# Reshaping a minibinder against glutaredoxin 3

The surface covered by this binder lay across a short loop and the neighboring helices of glutaredoxin 3 from a Planctomycetota bacterium. It included the Cys-Pro-Phe-Cys motif characteristic of glutaredoxins and offered a mixture of aromatic, aliphatic, polar and charged side chains.

Target sequence: MTTKPKVTVYRTAYCPFCIQAVRFLRELGVEFEEVSLDDHPDRRAFTSSILPGHTTVPLVVVGDRPLGGLDDLHALHRRGALLSALSG

Starting design, a helical minibinder of 68 residues: SSAKEREKARKVLYKNFPGYSNVIKELEDEYLEAMGKALEVLPEEEALREMKKFLDYVAREKGIEINQ

The two are predicted to dock like this:
């Protein structure tokens, strides 16, 4: 009954960190959707409502569990834990 | 984007951030894509201001020296 979780990347269009995160996930073969915050009136409040203390993009969320931003993806990758974390 | 659009973004990026090559080279393709996208939706002055914020943030986070 449990299926693979949806991976969501909250981003803006001109954010190099977001571009890196998206490319990184694509290279890993991970399915994900991108949600643009370009038009959001208060991006800091929005990302903090999902992950307290996280005020920047990208913000990567797996199902309803936030992972964090690019630094968090890199840290997980260095430990060999990124694909497991993205699978839920 | 086309090869021509990418080369235009490269010229704008390096013309305006000459002391940031150590920062830019770490993610060059991403910076070029971001520069191109920003120029597409923002006036150049605003696009450059946004890009500088990211370059300064990266330099600070990674301890990369800015050569000005």
């Amino acid at each position: 009954m449990t299926t693979k979780p949806k991976v969501t990347v909250y981003r803006t269009a001109y954010c190099p960190f977001c571009i890196q995160a998206v490319r990184f996930l694509r290279e890993l073969g991970v399915e994900f959707e991108e949600v643009s915050l370009d038009d959001h009136p208060d991006r800091r409040a929005f990302t903090s409502s999902i992950l307290p203390g996280h005020t920047t993009v990208p913000l990567v969320v797996v199902g309803d569990r936030p992972l964090g931003g690019l630094d968090d993806l890199h840290a997980l990758h260095r430990r060999g834990a990124l694909l497991s974390a993205l699978s839920g | 984007s086309s090869a021509k659009e990418r080369e235009k973004a490269r010229k704008v990026l390096y013309k305006n951030f000459p002391g940031y090559s150590n920062v830019i080279k770490e993610l060059e393709d991403e910076y070029l894509e971001a520069m191109g996208k920003a120029l597409e939706v923002l006036p150049e002055e605003e696009a450059l201001r946004e890009m500088k914020k990211f370059l300064d943030y990266v330099a600070r986070e990674k301890g990369i020296e800015i050569n000005q």

On the target, the loop contributed Ala13, Tyr14 and Cys15, while helices supplied Pro16, Phe17, Ile19, Gln20, Arg23, Arg43, Leu70, Asp71 and His74. Every structure and outcome described here was predicted by computer, and binding was never measured.

Each mutant carried one substitution in the binder and was compared with the incumbent, the best design up to that point.

## Glu30Phe

Glu30, in the binder's third helix, was replaced by phenylalanine. Its original contacts were unknown, because the starting design could not be placed reliably on the target. The modelled interaction got weaker. The mutant had no dependable placement either, so no contact could explain the cost of trading a charge for an aromatic ring.

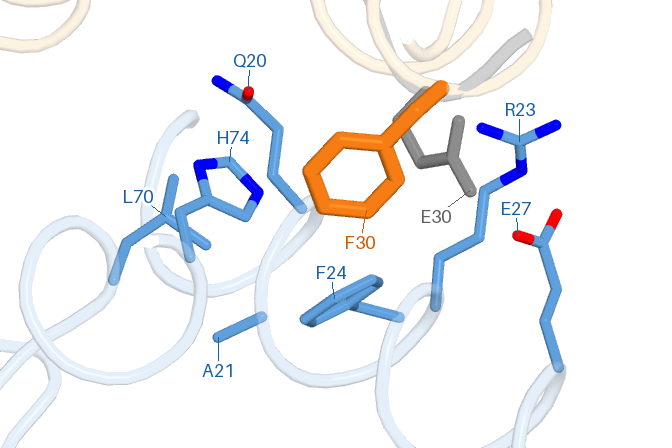
Glu30Phe with the two designs superposed, showing the old side chain in gray, the new one in orange, and target residues including Gln20, Arg23 and Phe24 in blue. The close-ups each come from a single predicted structure, whose polar contacts are dashed; only those that persist from model to model count as bonds in the text.

## Glu30Asn

The same glutamate, its partners still undefined, became asparagine, which is polar but shorter and neutral. This also weakened the modelled interaction, and the binder's position stayed uncertain. Since two very different replacements had both lost ground, the negative charge itself may have been useful.

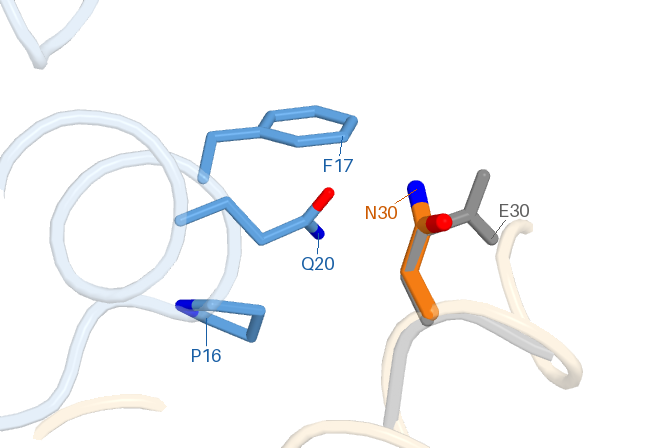
Glu30Asn in an overlay of both designs, near target Pro16, Phe17 and Gln20.

## Lys53Ala

Lys53, in the binder's fourth helix and likewise without assignable contacts, was cut back to alanine. The modelled interaction became stronger, and this mutant became the incumbent.

Ala53 made no consistent contact with the target, so the gain was probably indirect. Alanine favors helices, and removing a long, charged side chain may have let this helix approach the target more easily. The binder now had a placement clear enough for its contacts to be read.

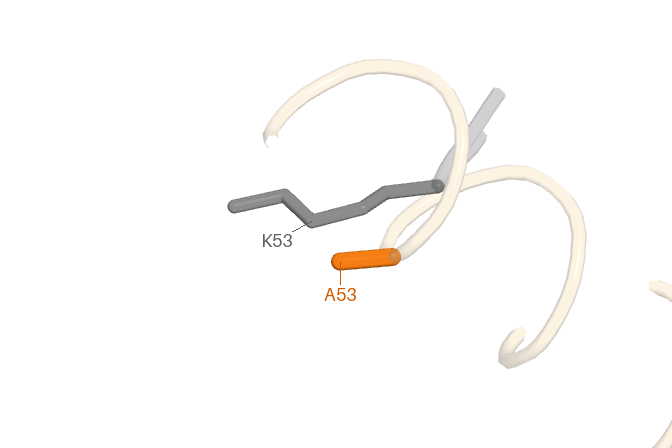
Lys53Ala on the binder, with no target residue near enough to be drawn.

## Ala34Glu

Ala34, in the binder's third helix, rested against target Tyr14 and Pro16. Changing it to glutamate made the modelled interaction much weaker, and the binder lost its defined placement. A methyl group can fit closely against two rings, whereas glutamate probably needed more room and would have been costly to withdraw from water.

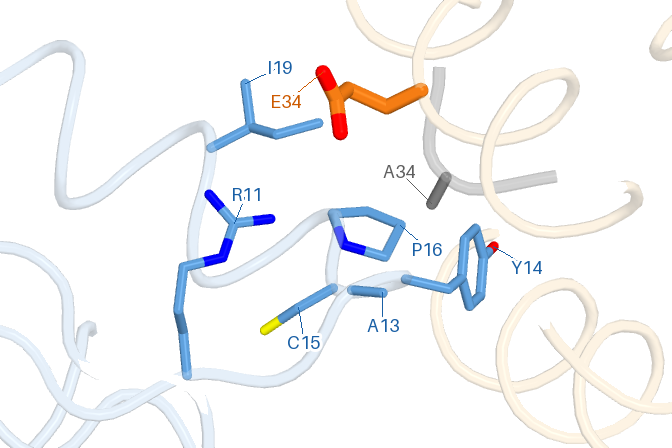
Ala34Glu beside target Ala13, Tyr14, Cys15 and Pro16.

## Lys37Gln

One helical turn along, binder Lys37 lay against target Ala13 and Tyr14. With glutamine in its place, the modelled interaction weakened sharply, and no reliable arrangement emerged. Lysine can lay its carbon chain along an aromatic ring while keeping its charged tip in water. The shorter, neutral glutamine may have been unable to reproduce that fit.

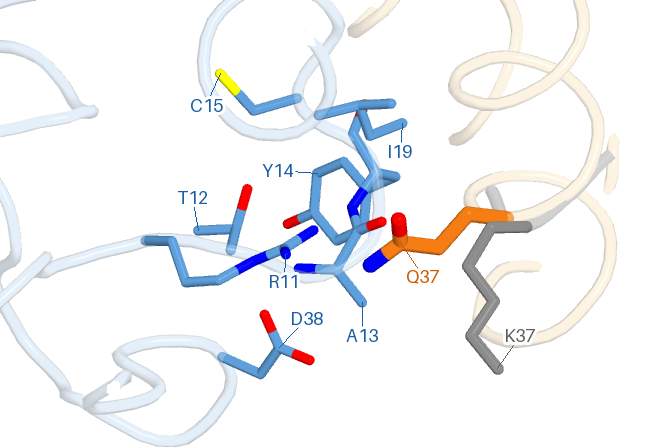
Lys37Gln with the designs superposed, near target Arg11, Ala13, Tyr14 and Asp38.

## Phe54Tyr

Phe54, in the binder's fourth helix, sat against target Pro16 and Phe17. Substituting tyrosine added only a hydroxyl to the ring. The modelled interaction got weaker, and the mutant's contacts could not be established. The hydroxyl may have entered a nonpolar space that offered it neither room nor a hydrogen-bond partner.

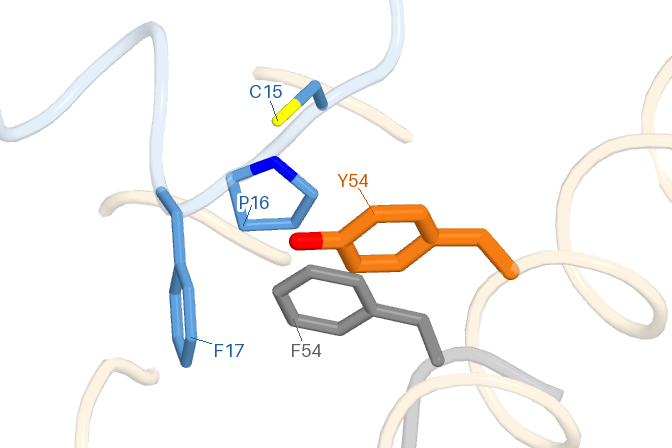
Phe54Tyr next to target Cys15, Pro16 and Phe17.

## Ala34Phe

Phenylalanine replaced binder Ala34, bringing an aromatic ring to the position that touched target Tyr14 and Pro16. The result was a far weaker modelled interaction, with no settled position for the binder. A hydrophobic side chain had fared poorly just as a charged one had, which pointed to size as the shared problem.

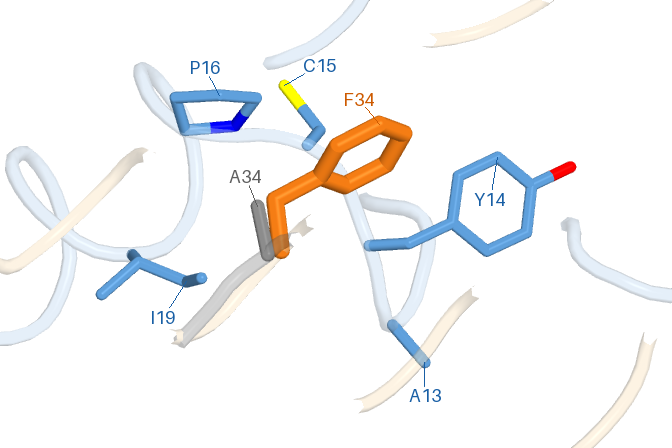
Ala34Phe in an overlay of the designs, with target Tyr14, Pro16 and Ile19.

## Phe54Leu

Binder Phe54 was changed to leucine, keeping a hydrophobic side chain opposite target Pro16 and Phe17 but removing the ring. The modelled interaction weakened greatly, and the docking became uncertain. Leucine probably could not match the broad, flat face that phenylalanine presented. That reading also fitted the milder loss with tyrosine, which kept the ring.

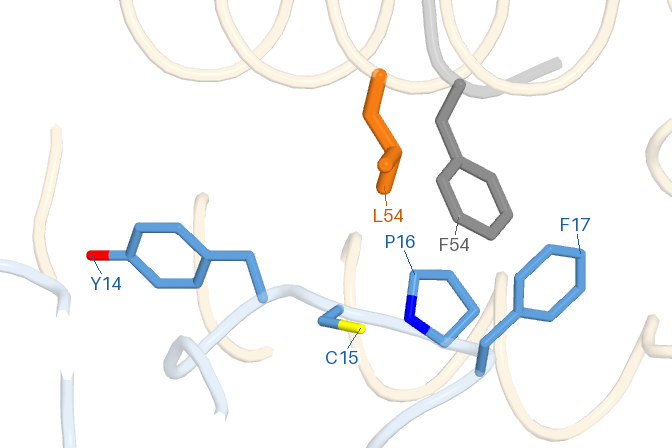
Phe54Leu alongside target Tyr14, Cys15, Pro16 and Phe17.

## Glu50Lys

Glu50, in the binder's fourth helix, leaned on target Tyr14, and substituting lysine reversed its charge. The strength of the modelled interaction was essentially unchanged, so the incumbent stayed. Lys50 only grazed Tyr14, suggesting that neither this contact nor the sign of the charge mattered much in that arrangement.

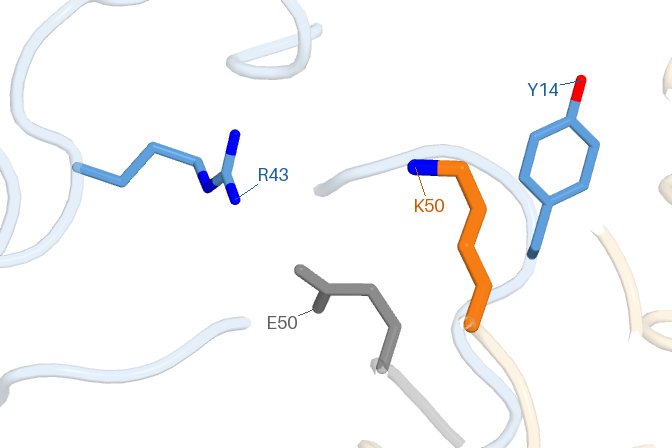
Glu50Lys with target Tyr14 and Arg43.

## Ala34Trp

Tryptophan, the largest side chain, took the place of binder Ala34 against target Tyr14 and Pro16. The modelled interaction became much weaker, and the complex had no trustworthy geometry. If the third helix ran close to the target here, an indole ring would probably have forced the two apart.

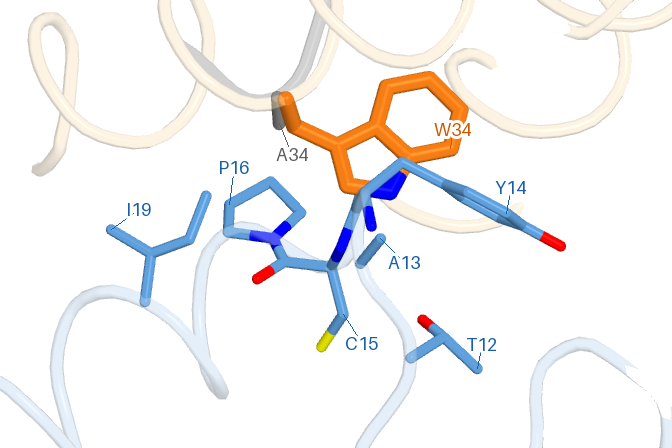
Ala34Trp with both designs superposed, beside target Ala13, Tyr14 and Pro16.

## Lys37Leu

Binder Lys37, the neighbor of target Ala13 and Tyr14, was exchanged for leucine. A large drop in the strength of the modelled interaction followed, leaving the binder without a clear placement. If lysine had served merely as nonpolar surface, leucine might have stood in for it. Its reach, flexibility or charge seemed to count as well.

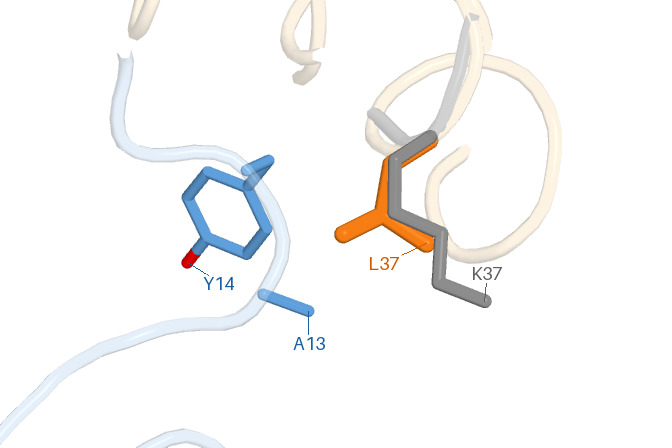
Lys37Leu in an overlay of the designs, next to target Ala13 and Tyr14.

## Glu30Lys

In the incumbent, binder Glu30 touched target Pro16, Ile19, Gln20 and Arg23, forming a salt bridge with the arginine. Replacing it with lysine weakened the modelled interaction severely.

The mutant's contacts could not be resolved, but the substitution would have removed the salt bridge and put a positive charge near Arg23. A need for an acid here was also consistent with the earlier losses for phenylalanine and asparagine.

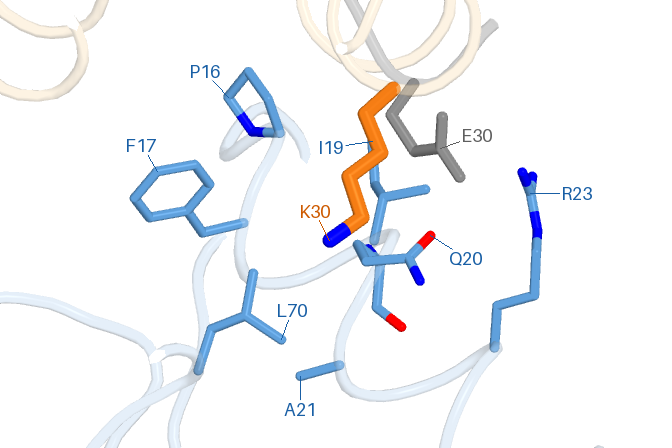
Glu30Lys with the designs superposed, among target Pro16, Ile19, Gln20 and Arg23.

## Ala34Arg

Binder Ala34, in contact with target Tyr14 and Pro16, became a long, flexible arginine. The modelled interaction was far weaker, and no reliable docking remained. Acidic, basic and aromatic replacements had now all been costly. Each was much larger than alanine, making lack of space the simplest explanation.

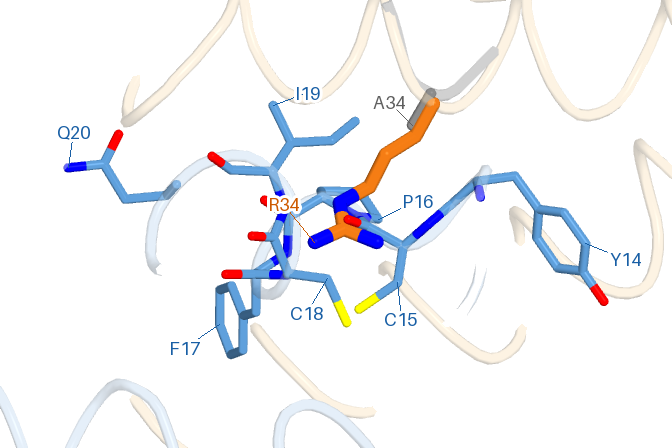
Ala34Arg in an overlay of the designs, near target Tyr14, Pro16, Phe17 and Ile19.

## Leu27Lys

Leu27, in the binder loop leading into the third helix, nestled against target Phe17 and Gln20. Lysine at this position left the modelled interaction much weaker and the binder's location in doubt. Leucine had probably shielded part of the Phe17 ring from water, a role poorly suited to a charged side chain.

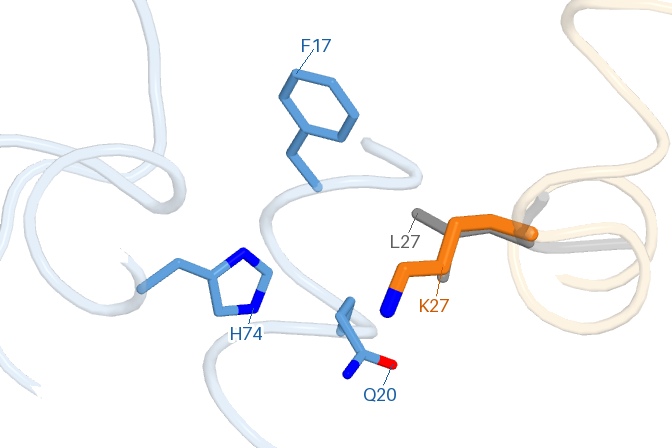
Leu27Lys with the designs superposed, beside target Phe17, Gln20 and His74.

## Lys62Tyr

Lys62, in the binder's fourth helix, formed a salt bridge with target Asp71. When it was replaced by tyrosine, the modelled interaction held about level, and the substitution was not kept.

Tyr62 only brushed target Gln20, and the binder shifted. Binder Glu50, Phe54 and Tyr57 gained contacts with target Pro16, Gln20 and Asp71, respectively. Meanwhile, binder Tyr31, Glu33 and Val58 lost theirs with target Pro16, Ile19 and Phe17. The gains may have offset the losses, or the salt bridge may have contributed little to begin with.

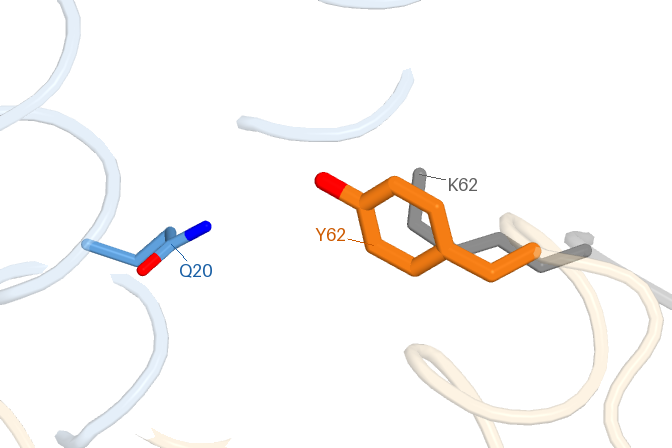
Lys62Tyr in an overlay of the designs, with target Gln20.

## Lys37Ile

Isoleucine was substituted for binder Lys37, where the third helix met target Ala13 and Tyr14. The modelled interaction got much weaker, and the mutant could not be placed with confidence. Isoleucine branches near the backbone, which can be awkward in a helix. Like glutamine and leucine, however, it also lacked lysine's length and charge, the likelier common cause.

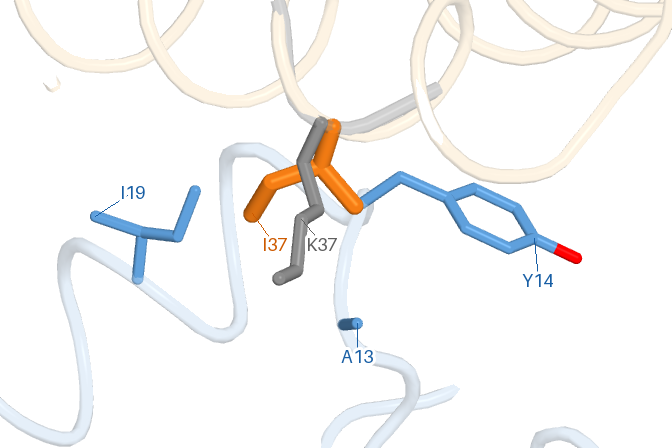
Lys37Ile with the designs superposed, near target Ala13, Tyr14 and Ile19.

## Glu30Tyr

Binder Glu30, paired with target Arg23 and lying against Pro16, Ile19 and Gln20, was changed to tyrosine. This greatly weakened the modelled interaction and left no dependable contacts to inspect. Tyrosine can stack against arginine, but that apparently did not make up for the salt bridge. Every replacement tried here had removed the negative charge, and every one had lost ground.

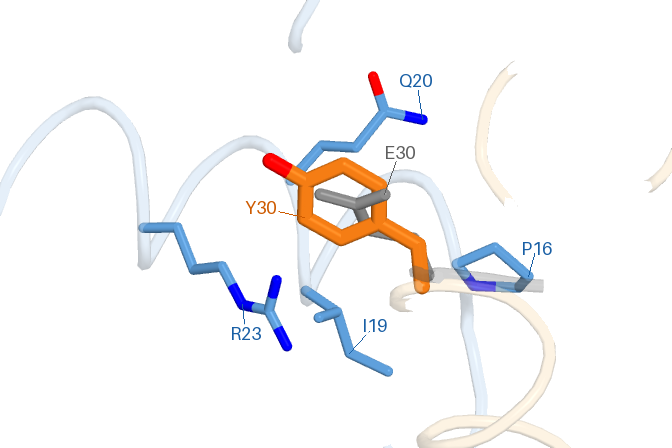
Glu30Tyr facing target Pro16, Ile19, Gln20 and Arg23.

## Tyr57Trp

Tyr57, in the binder's fourth helix, made only glancing contact with target Thr56. With tryptophan there, the modelled interaction became much stronger. The mutant, carrying both Lys53Ala and Tyr57Trp, became the incumbent.

Trp57 settled against target Phe17, Gln20, Leu70 and His74, and the binder moved on the surface. Binder Glu28 gained a salt bridge with target Arg23, while binder Tyr31 met target Ile19 and hydrogen-bonded to Gln20. In exchange, binder Glu30, Glu33 and Ala34 gave up contacts with target Gln20, Ile19 and Pro16, respectively.

The broad indole ring probably covered a largely hydrophobic patch that tyrosine had not engaged. Some of the benefit may also have come from the contacts formed as the binder moved.

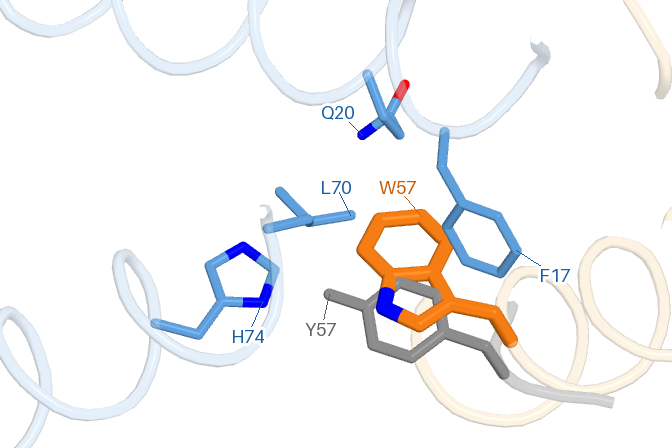
Tyr57Trp in an overlay of the designs, among target Phe17, Gln20, Leu70 and His74.

## Glu5Leu

Glu5, in the binder's first helix, had no persistent contact with the target. Replacing it with leucine strengthened the modelled interaction, and the substitution was carried into a new incumbent. Leu5 had no lasting target contact either, so the interface did not explain the gain. Leucine may have steadied the binder's own fold, though that remained conjecture.

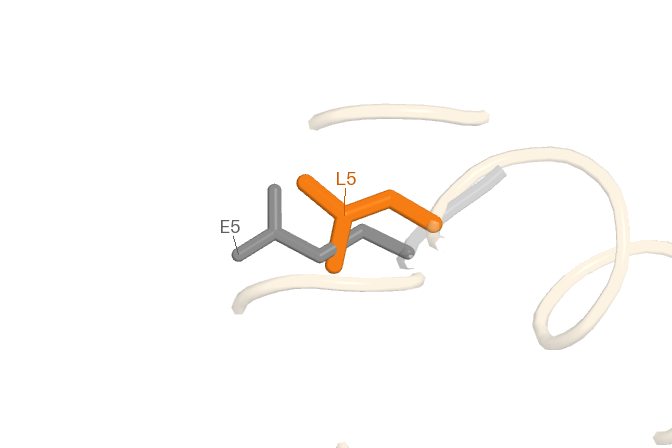
Glu5Leu on the binder, with no target residue close enough to appear.

## The design with Glu5Leu, Lys53Ala and Tyr57Trp

The best design overall combined these three substitutions. Its modelled interaction was far stronger than that of the starting design, and its interface was predicted with confidence.

Final sequence: SSAKLREKARKVLYKNFPGYSNVIKELEDEYLEAMGKALEVLPEEEALREMKAFLDWVAREKGIEINQ

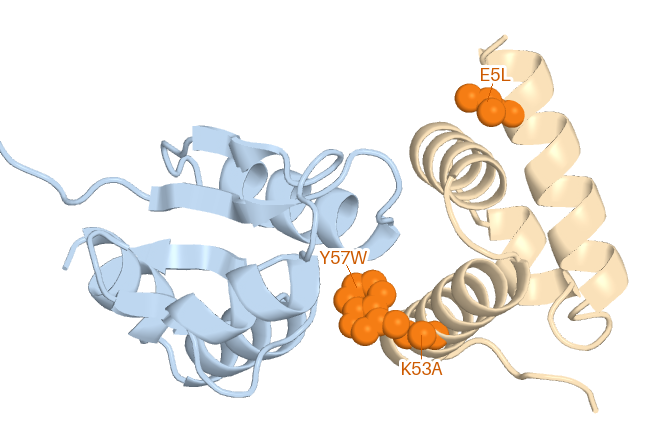
The whole final complex, with the target in pale blue, the binder in pale orange, and the side chains changed by Glu5Leu, Lys53Ala and Tyr57Trp as orange spheres.

## What this target wanted from a binder

The predictions favored aromatic side chains around target Pro16 and Phe17. Binder Phe54 covered both, and Trp57 spanned from Phe17 and Gln20 to Leu70 and His74. Binder Glu50 and Ala53 also touched Phe17 in the final complex. Binder Tyr31 lay across target Pro16, Ile19, Gln20 and Arg23, and binder Met35 met Pro16, although neither position was tested by substitution.

At target Tyr14, the predictions favored a small alanine at binder position 34 and a long, charged lysine at 37, with the untested Ala38, Val41 and Leu42 completing the cover. Opposite target Arg23 they favored an acid at binder position 30, joined in the final design by Glu28.

The choices to avoid, all tested before Tyr57Trp shifted the binder, were bulky side chains at binder position 34, shorter neutral ones at 37, loss of the acid at 30, lysine at 27, and leucine or, less severely, tyrosine at 54. Positions 50 and 62 each tolerated the one change tried. Above all, the predictions favored tryptophan at 57 and phenylalanine at 54, alanine at 34 and 53, lysine at 37, and glutamate at 30.